# Substitutions in a nanobody directed at FliT

The surface covered by this nanobody was a largely helical face of the flagellar protein FliT from Psychrosphaera. It combined hydrophobic side chains with charged and polar ones, drawn mainly from the N-terminal region and a longer central stretch.

Target sequence: MITLDTLKQDFKSALESAEAERIQQVLESFDKTCRLLIEQEDDVNNKKIIIEACLQLQKNWELQIIQLKAKVKGELADIRNNGKKIKKYLTSY

Starting nanobody: QVQLQESGGGLVQPGGSLRLSCIASGRHNSNSLSGWFRQVPGKERTFVSGIDDDLEFEYYVNSVKGRFTISRDRAKNTVYLQMNSLKPEDTAVYYCAALDLSLTALYWGQGTQVTVSS

This is the structural model for those sequences.
């Protein structure tokens, strides 16, 4: 059964894999689950809790994705710099 | 069965401080999001602040950022809302709320009155 708790766990797993497709699939399931929970809730105040929970989770996940992108970009820059150093050495006299 | 009990409300002058507490009983190990809402008579209940059980993320509505701080004491099953630099527009009944992420179960406290007046 898909719940906000299982989606939270699935997001952690997807983020650890660093696979963009898996992360996107979890985000799509999250959106669908939030919409369903909100639409099925009839109490105005209970609906507000569900909305805020979904917003809080979404914001937290967006921050984690931004952090992942920054980490990967830094690692690629390091690989590029190492390649430049080797090429400079090999082309010198 | 989870029950939420608020305390710490009262009357305070503008610029003053109050600390609200929300004690949860009946369930100890829930994956839940906890938070505070407030309600002025004749208006809808509105979000104030929230905290994840993992303590990784605190969330605030813009009107209280920098003035209110949410925190949690896991040993006491208590969520706090420290309210500083209080303004007359902060006057409301404050409700503690929790959402169990596994059961999609929703819990409200009975509310505590906060009045900011000269």
């Amino acid at each position: 059964m898909i719940t906000l708790d299982t989606l939270k766990q699935d997001f952690k797993s997807a983020l650890e894999s660093a696979e963009a497709e898996r992360i996107q699939q979890v985000l799509e399931s999250f959106d669908k689950t939030c919409r369903l929970l909100i639409e099925q809730e009839d109490d105005v105040n209970n609906k507000k809790i569900i909305i805020e929970a979904c917003l809080q989770l979404q914001k937290n996940w967006e921050l984690q994705i931004i952090q992942l992108k920054a980490k990967v970009k830094g690692e690629l820059a390091d690989i590029r710099n190492n390649g430049k150093k080797i090429k400079k050495y090999l082309t010198s006299y | 069965q989870v029950q939420l009990q608020e305390s710490g409300g009262g009357l305070v002058q503008p610029g003053g401080s109050l600390r609200l507490s929300c004690i949860a009983s009946g369930r100890h190990n829930s994956n839940s999001l906890s938070g505070w809402f407030r309600q002025v008579p004749g208006k809808e209940r509105t979000f104030v602040s929230g905290i994840d059980d993992d303590l990784e993320f605190e969330y605030y509505v813009n009107s209280v950022k920098g003035r209110f701080t949410i925190s949690r004491d896991r040993a006491k099953n208590t969520v706090y809302l420290q309210m500083n630099s209080l303004k007359p527009e902060d006057t409301a009944v404050y409700y503690c709320a929790a959402l169990d992420l596994s059961l999609t179960a929703l819990y409200w406290g009975q509310g505590t009155q906060v009045t900011v007046s000269s």

Residues are numbered sequentially along each chain, not by an antibody scheme. Every structure and every effect on binding described here was computed rather than measured. Each trial was compared with the parent sequence, the best design up to that point.

## Trial 1

The predicted affinity conferred by leucine 99 to arginine and leucine 106 to alanine trailed far behind that of the parent sequence. Both CDR3 leucines had rested against the target's Ile49, with Leu106 also reaching Asn46 and Ile50. The variant could not be placed reliably on the target. Adding a charge to this hydrophobic patch while shortening a neighbouring side chain probably spoiled the fit, and the pair was discarded.

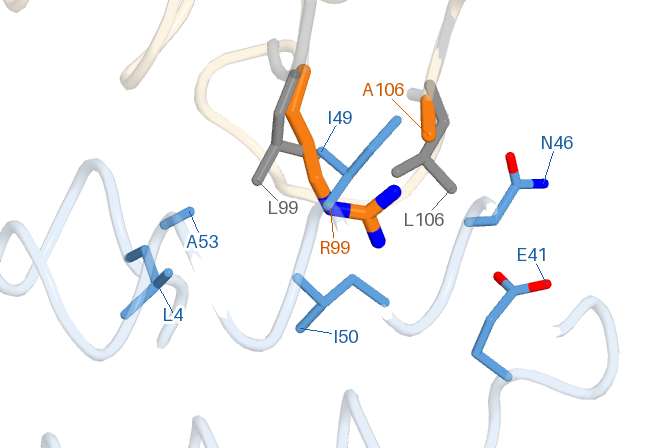
Leucine 99 to arginine and leucine 106 to alanine near the target's Asn46, Ile49 and Ile50, with old side chains gray, new ones orange and target residues blue. The close-ups each come from a single predicted structure, whose polar contacts are dashed; the text goes by what most predictions agree on, which may be fewer bonds.

## Trial 2

With glycine 50 to tryptophan and aspartate 52 to asparagine, the complex was expected to form less readily. In CDR2, Gly50 had only grazed the target's Gln56, whereas tryptophan lay against Ile49, Glu52 and Gln56. However, neutral Asn52 gave up the aspartate's salt bridge to the target's Lys8, and the binder's Asp54 lost its bridge to Lys12. The lost charge pairs may have outweighed the added packing. Neither substitution was kept.

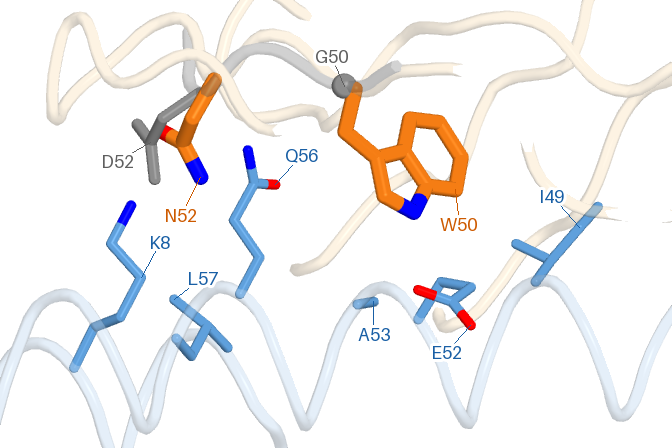
Glycine 50 to tryptophan and aspartate 52 to asparagine, with the target's Lys8, Ile49, Glu52 and Gln56.

## Trial 3

Phenylalanine 57 to proline, together with leucine 99 to phenylalanine, was predicted to strengthen binding. Leu99 had packed only against the target's Ile49, but the larger ring also reached Leu4, Ile50 and Ala53. In CDR2, Pro57 retained contact with the target's Asn60 and lost Leu63. Fuller coverage of the hydrophobic patch was the likelier source of the gain, although the two effects were not separated. Both substitutions entered the parent sequence.

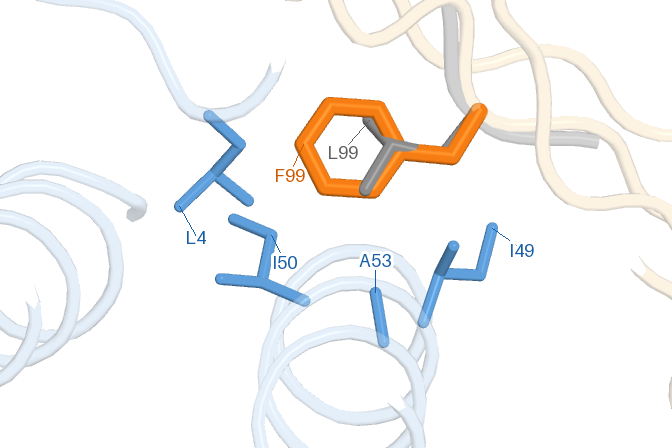
Leucine 99 to phenylalanine among the target's Leu4, Ile49, Ile50 and Ala53.

## Trial 4

Modelled affinity after asparagine 31 to lysine and phenylalanine 99 to serine was greatly reduced. Asn31, in CDR1, had hydrogen-bonded to the target's Asp5 and Lys8, while lysine merely brushed Asp5. Small, polar Ser99 replaced the ring's broad packing with a faint touch on the target's Ile49. The binder shifted, and its Leu101 came away from Leu4. Either loss could have unsettled the complex, and the parent sequence stood.

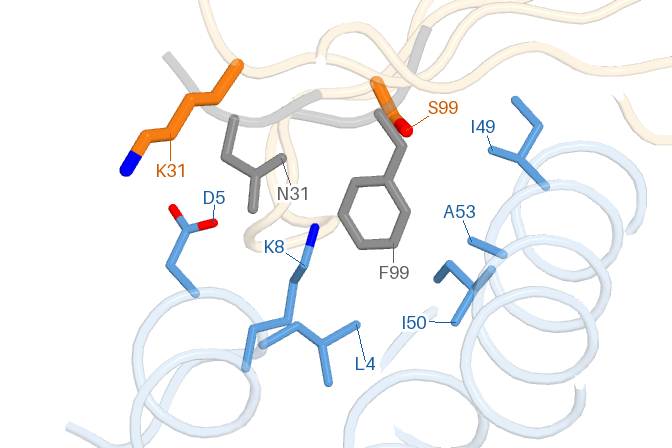
Phenylalanine 99 to serine and asparagine 31 to lysine, with the target's Leu4, Asp5, Lys8 and Ile49.

## Trial 5

When tyrosine 59 to valine and serine 102 to lysine were introduced, predicted binding held about steady. The binder's Val59 still met the target's Gln56, but lacked the tyrosine's hydrogen bond to that residue's backbone and its contact with Lys59. Lys102 leaned on the target's Asp5 as serine had, without forming a salt bridge. New packing by the binder's Asp54 and Leu55 may have offset the losses. The substitutions were not adopted.

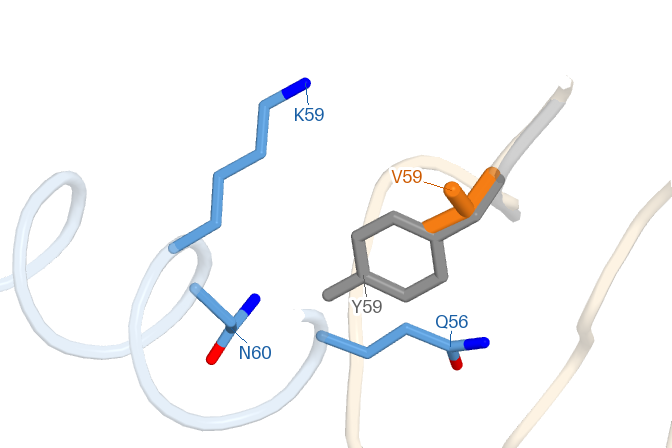
Tyrosine 59 to valine beside the target's Gln56, Lys59 and Asn60.

## Trial 6

The computed affinity conferred by asparagine 31 to isoleucine, leucine 33 to alanine and leucine 106 to alanine fell far short of that of the parent sequence. No dependable binding arrangement emerged. Isoleucine could not reproduce Asn31's side-chain hydrogen bonds, and the alanines shortened residues that had covered the target's Ala53 and its Ile49 patch. Ala106 had now appeared in two large declines, though never alone. All three were dropped.

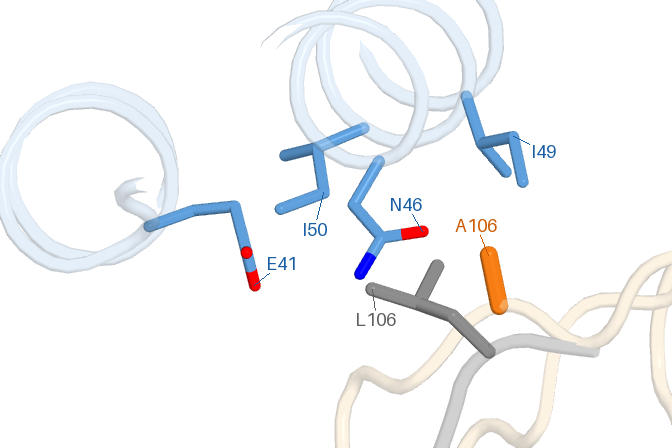
Leucine 106 to alanine, laid onto the parent's pose, near the target's Asn46, Ile49 and Ile50.

## Trial 7

After leucine 33 to arginine, proline 57 to glutamate and alanine 97 to glycine, the complex was expected to form far less readily. The original residues had contacted the target's Ala53, Asn60 and Ile49, respectively, and the variant's position was too uncertain to assign new contacts. Two charges replacing nonpolar side chains, along with the loss of a methyl group over Ile49, plausibly explained the result. The variant was set aside.

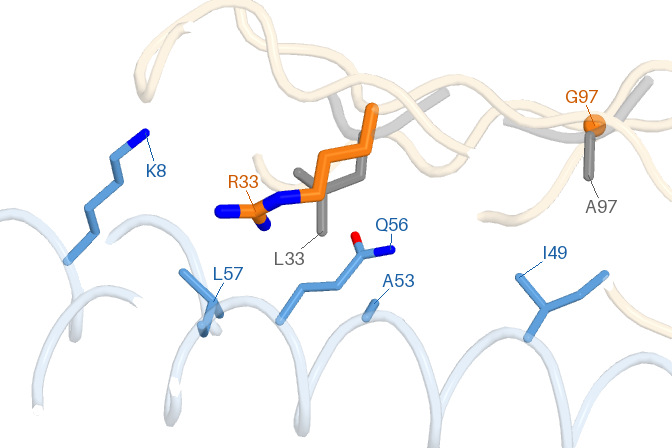
Leucine 33 to arginine and alanine 97 to glycine, with the target's Ile49, Ala53 and Leu57.

## Trial 8

Glycine 50 to aspartate, combined with leucine 101 to valine, was predicted to weaken binding severely. Leu101 had packed against the target's Leu4 and Asp5 and made a backbone-to-backbone hydrogen bond with Asp5. The variant had no convincing placement. Valine, shorter and branched close to the backbone, may have disturbed this CDR3 anchor, though a contribution from the new aspartate could not be excluded. Neither was retained.

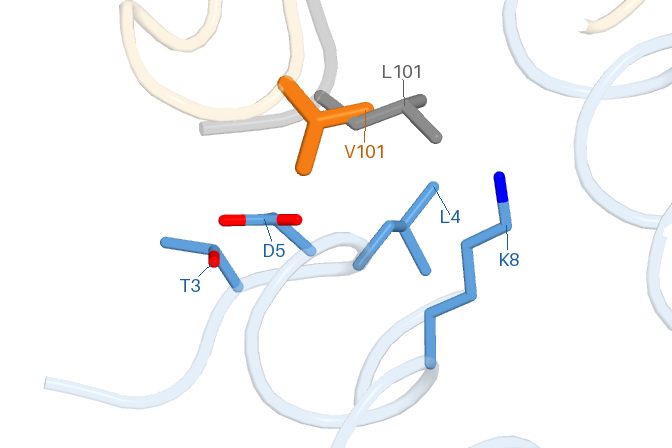
Leucine 101 to valine, laid onto the parent's pose, beside the target's Thr3, Leu4, Asp5 and Lys8.

## Trial 9

Predicted affinity after tyrosine 59 to serine, leucine 101 to isoleucine and serine 102 to histidine was sharply reduced. The binder's Tyr59 had engaged the target's Gln56 and Lys59, while Leu101 and Ser102 had sat against Asp5. Again the binder could not be positioned with confidence. Isoleucine shares valine's early branch, suggesting that leucine's shape mattered at position 101, but the accompanying substitutions left this uncertain. The parent sequence remained.

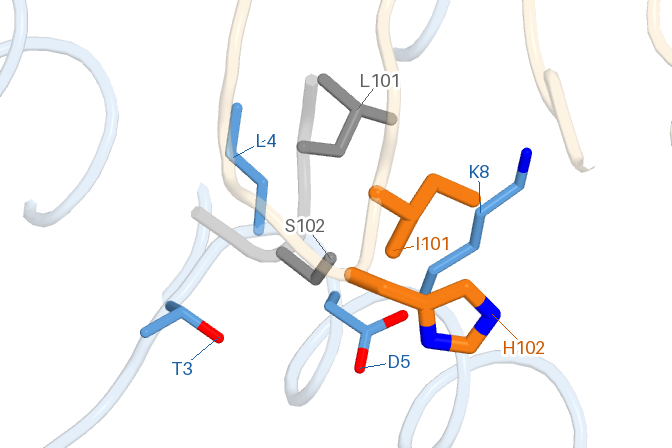
Leucine 101 to isoleucine and serine 102 to histidine near the target's Thr3, Leu4, Asp5 and Lys8.

## Trial 10

Introducing leucine 55 to serine, proline 57 to phenylalanine and serine 102 to glycine gave tighter predicted binding. The restored Phe57 recovered the target's Leu63 while keeping Asn60. Ser55 lightly touched Asn60, where the binder's leucine had made no lasting target contact, and Gly102 only skimmed Thr3 and Asp5. Renewed aromatic packing and the removal of an idle hydrophobic side chain may both have helped. All three were carried forward.

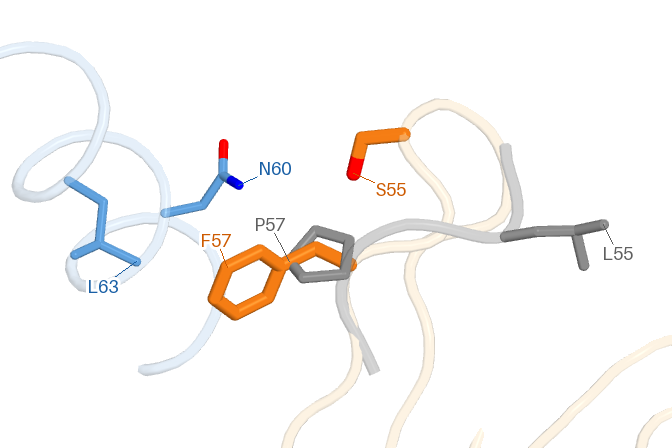
Proline 57 to phenylalanine and leucine 55 to serine beside the target's Asn60 and Leu63.

## Trial 11

The modelled affinity conferred by leucine 33 to isoleucine and phenylalanine 57 to isoleucine roughly equalled that of the parent sequence. The binder's Ile33 kept the target's Ala53 and added Leu57, while its Ile57 kept Asn60 but no longer reached Leu63. One hydrophobic contact appeared to have been traded for another, and the parent sequence was retained.

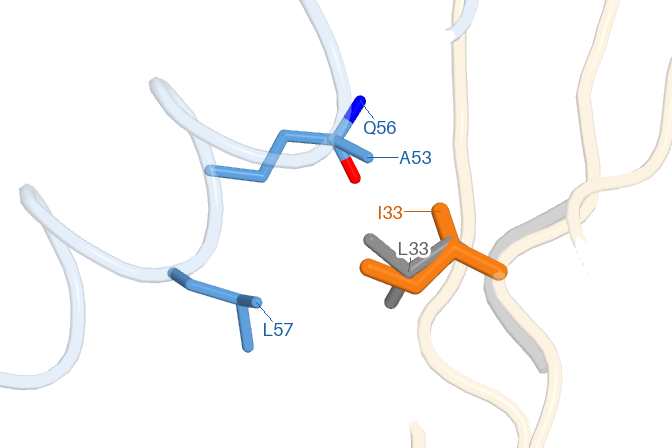
Leucine 33 to isoleucine with the target's Ala53, Gln56 and Leu57.

## Trial 12

With phenylalanine 99 to valine and glycine 102 to asparagine, complex formation was predicted to be much less favorable. Val99 held only the target's Ile49, surrendering Leu4, Ile50 and Ala53, while Asn102 settled against Asp5. Since valine is itself nonpolar, the result suggested that position 99 needed reach as well as hydrophobicity, although asparagine may have shared the blame. Both were rejected.

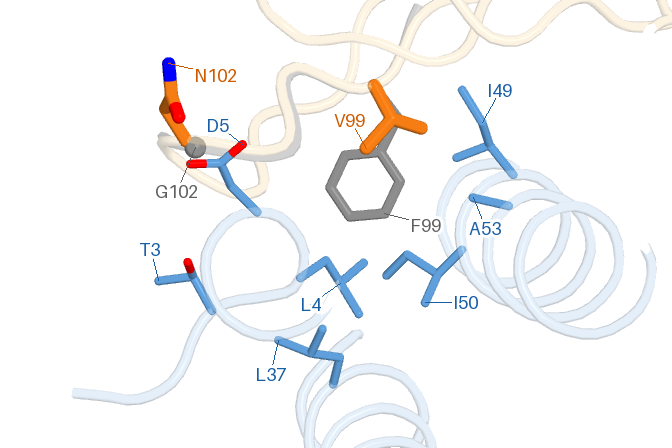
Phenylalanine 99 to valine and glycine 102 to asparagine, with the target's Leu4, Asp5, Ile49, Ile50 and Ala53.

## Trial 13

In the calculations, glycine 50 to glutamate with tyrosine 59 to arginine strengthened binding. Tyrosine had packed against the target's Gln56 and Lys59. Arginine kept both, added Leu55, formed a salt bridge with Glu52, and hydrogen-bonded to Gln56 and the Glu52 backbone. Its long chain and charged tip suited this mixed surface.

The binder's Glu50 filled space against the target's Glu52 and Gln56, at the price of bringing two negative charges together. Arg59 may have eased that repulsion, but neither substitution was tested alone. Both joined the parent sequence.

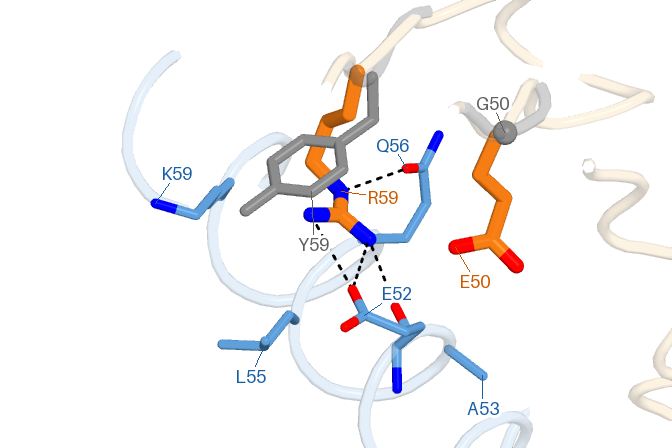
Tyrosine 59 to arginine and glycine 50 to glutamate, with the target's Glu52, Leu55, Gln56 and Lys59.

## Trial 14

Computed affinity after phenylalanine 57 to tyrosine and arginine 59 to phenylalanine was reduced. The binder's Tyr57 still covered the target's Asn60 and Leu63, but lost contact with Lys59 and a backbone hydrogen bond to Gln56. Phe59 packed only against Gln56, with none of arginine's salt bridging or hydrogen bonding. Losing that polar network was the most plausible cause, and the pair was not kept.

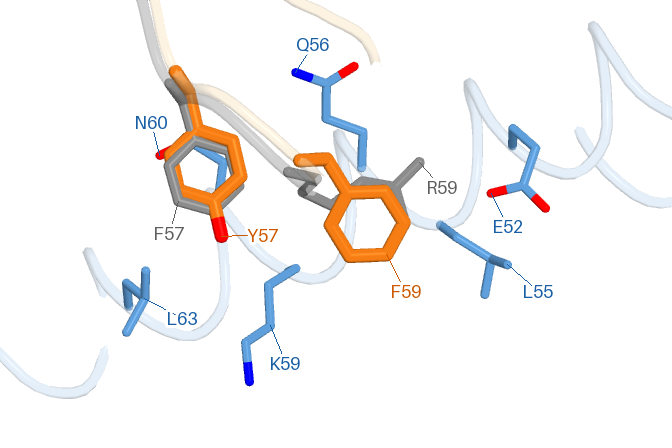
Arginine 59 to phenylalanine and phenylalanine 57 to tyrosine, with the target's Glu52, Gln56, Lys59, Asn60 and Leu63.

## Trial 15

When serine 55 to asparagine, phenylalanine 57 to serine and glycine 102 to alanine were introduced, the modelled binding loosened. The binder's Ser55 had by now been hydrogen-bonding to the target's Asn60, which asparagine scarcely reached. Ser57 preserved the backbone bond to Gln56 but shed the ring's packing on Lys59, Asn60 and Leu63. Ala102's contact with the target's Asp5, and small gains elsewhere, apparently did not compensate. None was adopted.

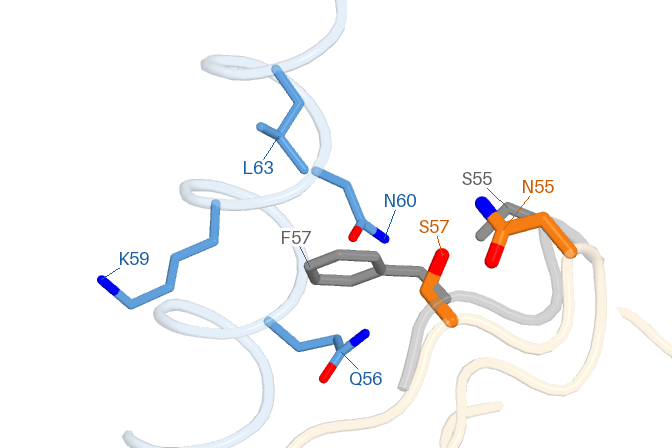
Phenylalanine 57 to serine and serine 55 to asparagine near the target's Gln56, Lys59, Asn60 and Leu63.

## Trial 16

The predicted affinity conferred by leucine 33 to isoleucine and leucine 106 to phenylalanine was about level with that of the parent sequence. Ile33 again added the target's Leu57, while Phe106 covered the same Asn46, Ile49 and Ile50 as leucine had. The extra bulk found no new partner, and the parent sequence stayed in place.

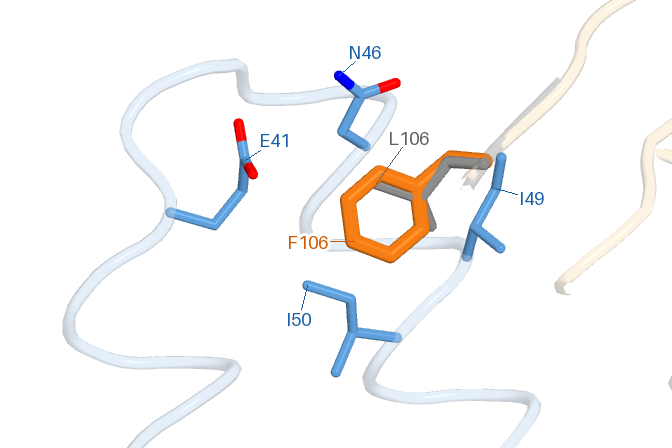
Leucine 106 to phenylalanine against the target's Asn46, Ile49 and Ile50.

## The final design and what FliT asked of a binder

The best design came from trial 13 and was predicted to bind far better than the start, with a confidently modelled interface. It carried glycine 50 to glutamate, leucine 55 to serine, tyrosine 59 to arginine, leucine 99 to phenylalanine and serine 102 to glycine.

Final nanobody: QVQLQESGGGLVQPGGSLRLSCIASGRHNSNSLSGWFRQVPGKERTFVSEIDDDSEFERYVNSVKGRFTISRDRAKNTVYLQMNSLKPEDTAVYYCAAFDLGLTALYWGQGTQVTVSS

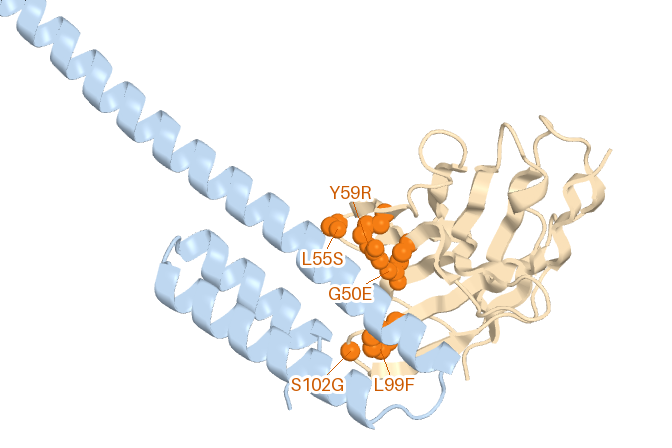
The whole final complex, with the target pale blue, the binder pale orange and side chains that differ from the start as orange spheres.

The predictions favored generous nonpolar cover over the target's Leu4, Ile49, Ile50 and Ala53: phenylalanine at binder position 99, leucine or phenylalanine at 106, and leucine or isoleucine at 33. The untouched framework residues Phe37 and Trp108 also bore on Ile49. Near the target's Asp5 and Lys8, the favored binder kept Leu101 with its backbone hydrogen bond, Asn31 as a polar partner, and the salt-bridging Asp52 and Asp54, with Gly102 alongside.

Along the target's stretch from Glu52 to Leu63, the predictions favored the binder's Arg59, in company with Glu50, for its salt bridge and hydrogen bonds. Ser55 supplied a small polar partner for Asn60, and Phe57 reached Leu63, although position 57 also tolerated proline and isoleucine.

They disfavored small or charged residues over the hydrophobic patch, early branching at binder position 101, and loss of the charge pairs with the target's Lys8 and Glu52. Because substitutions always came in groups, these preferences remained inferences from the combinations tried.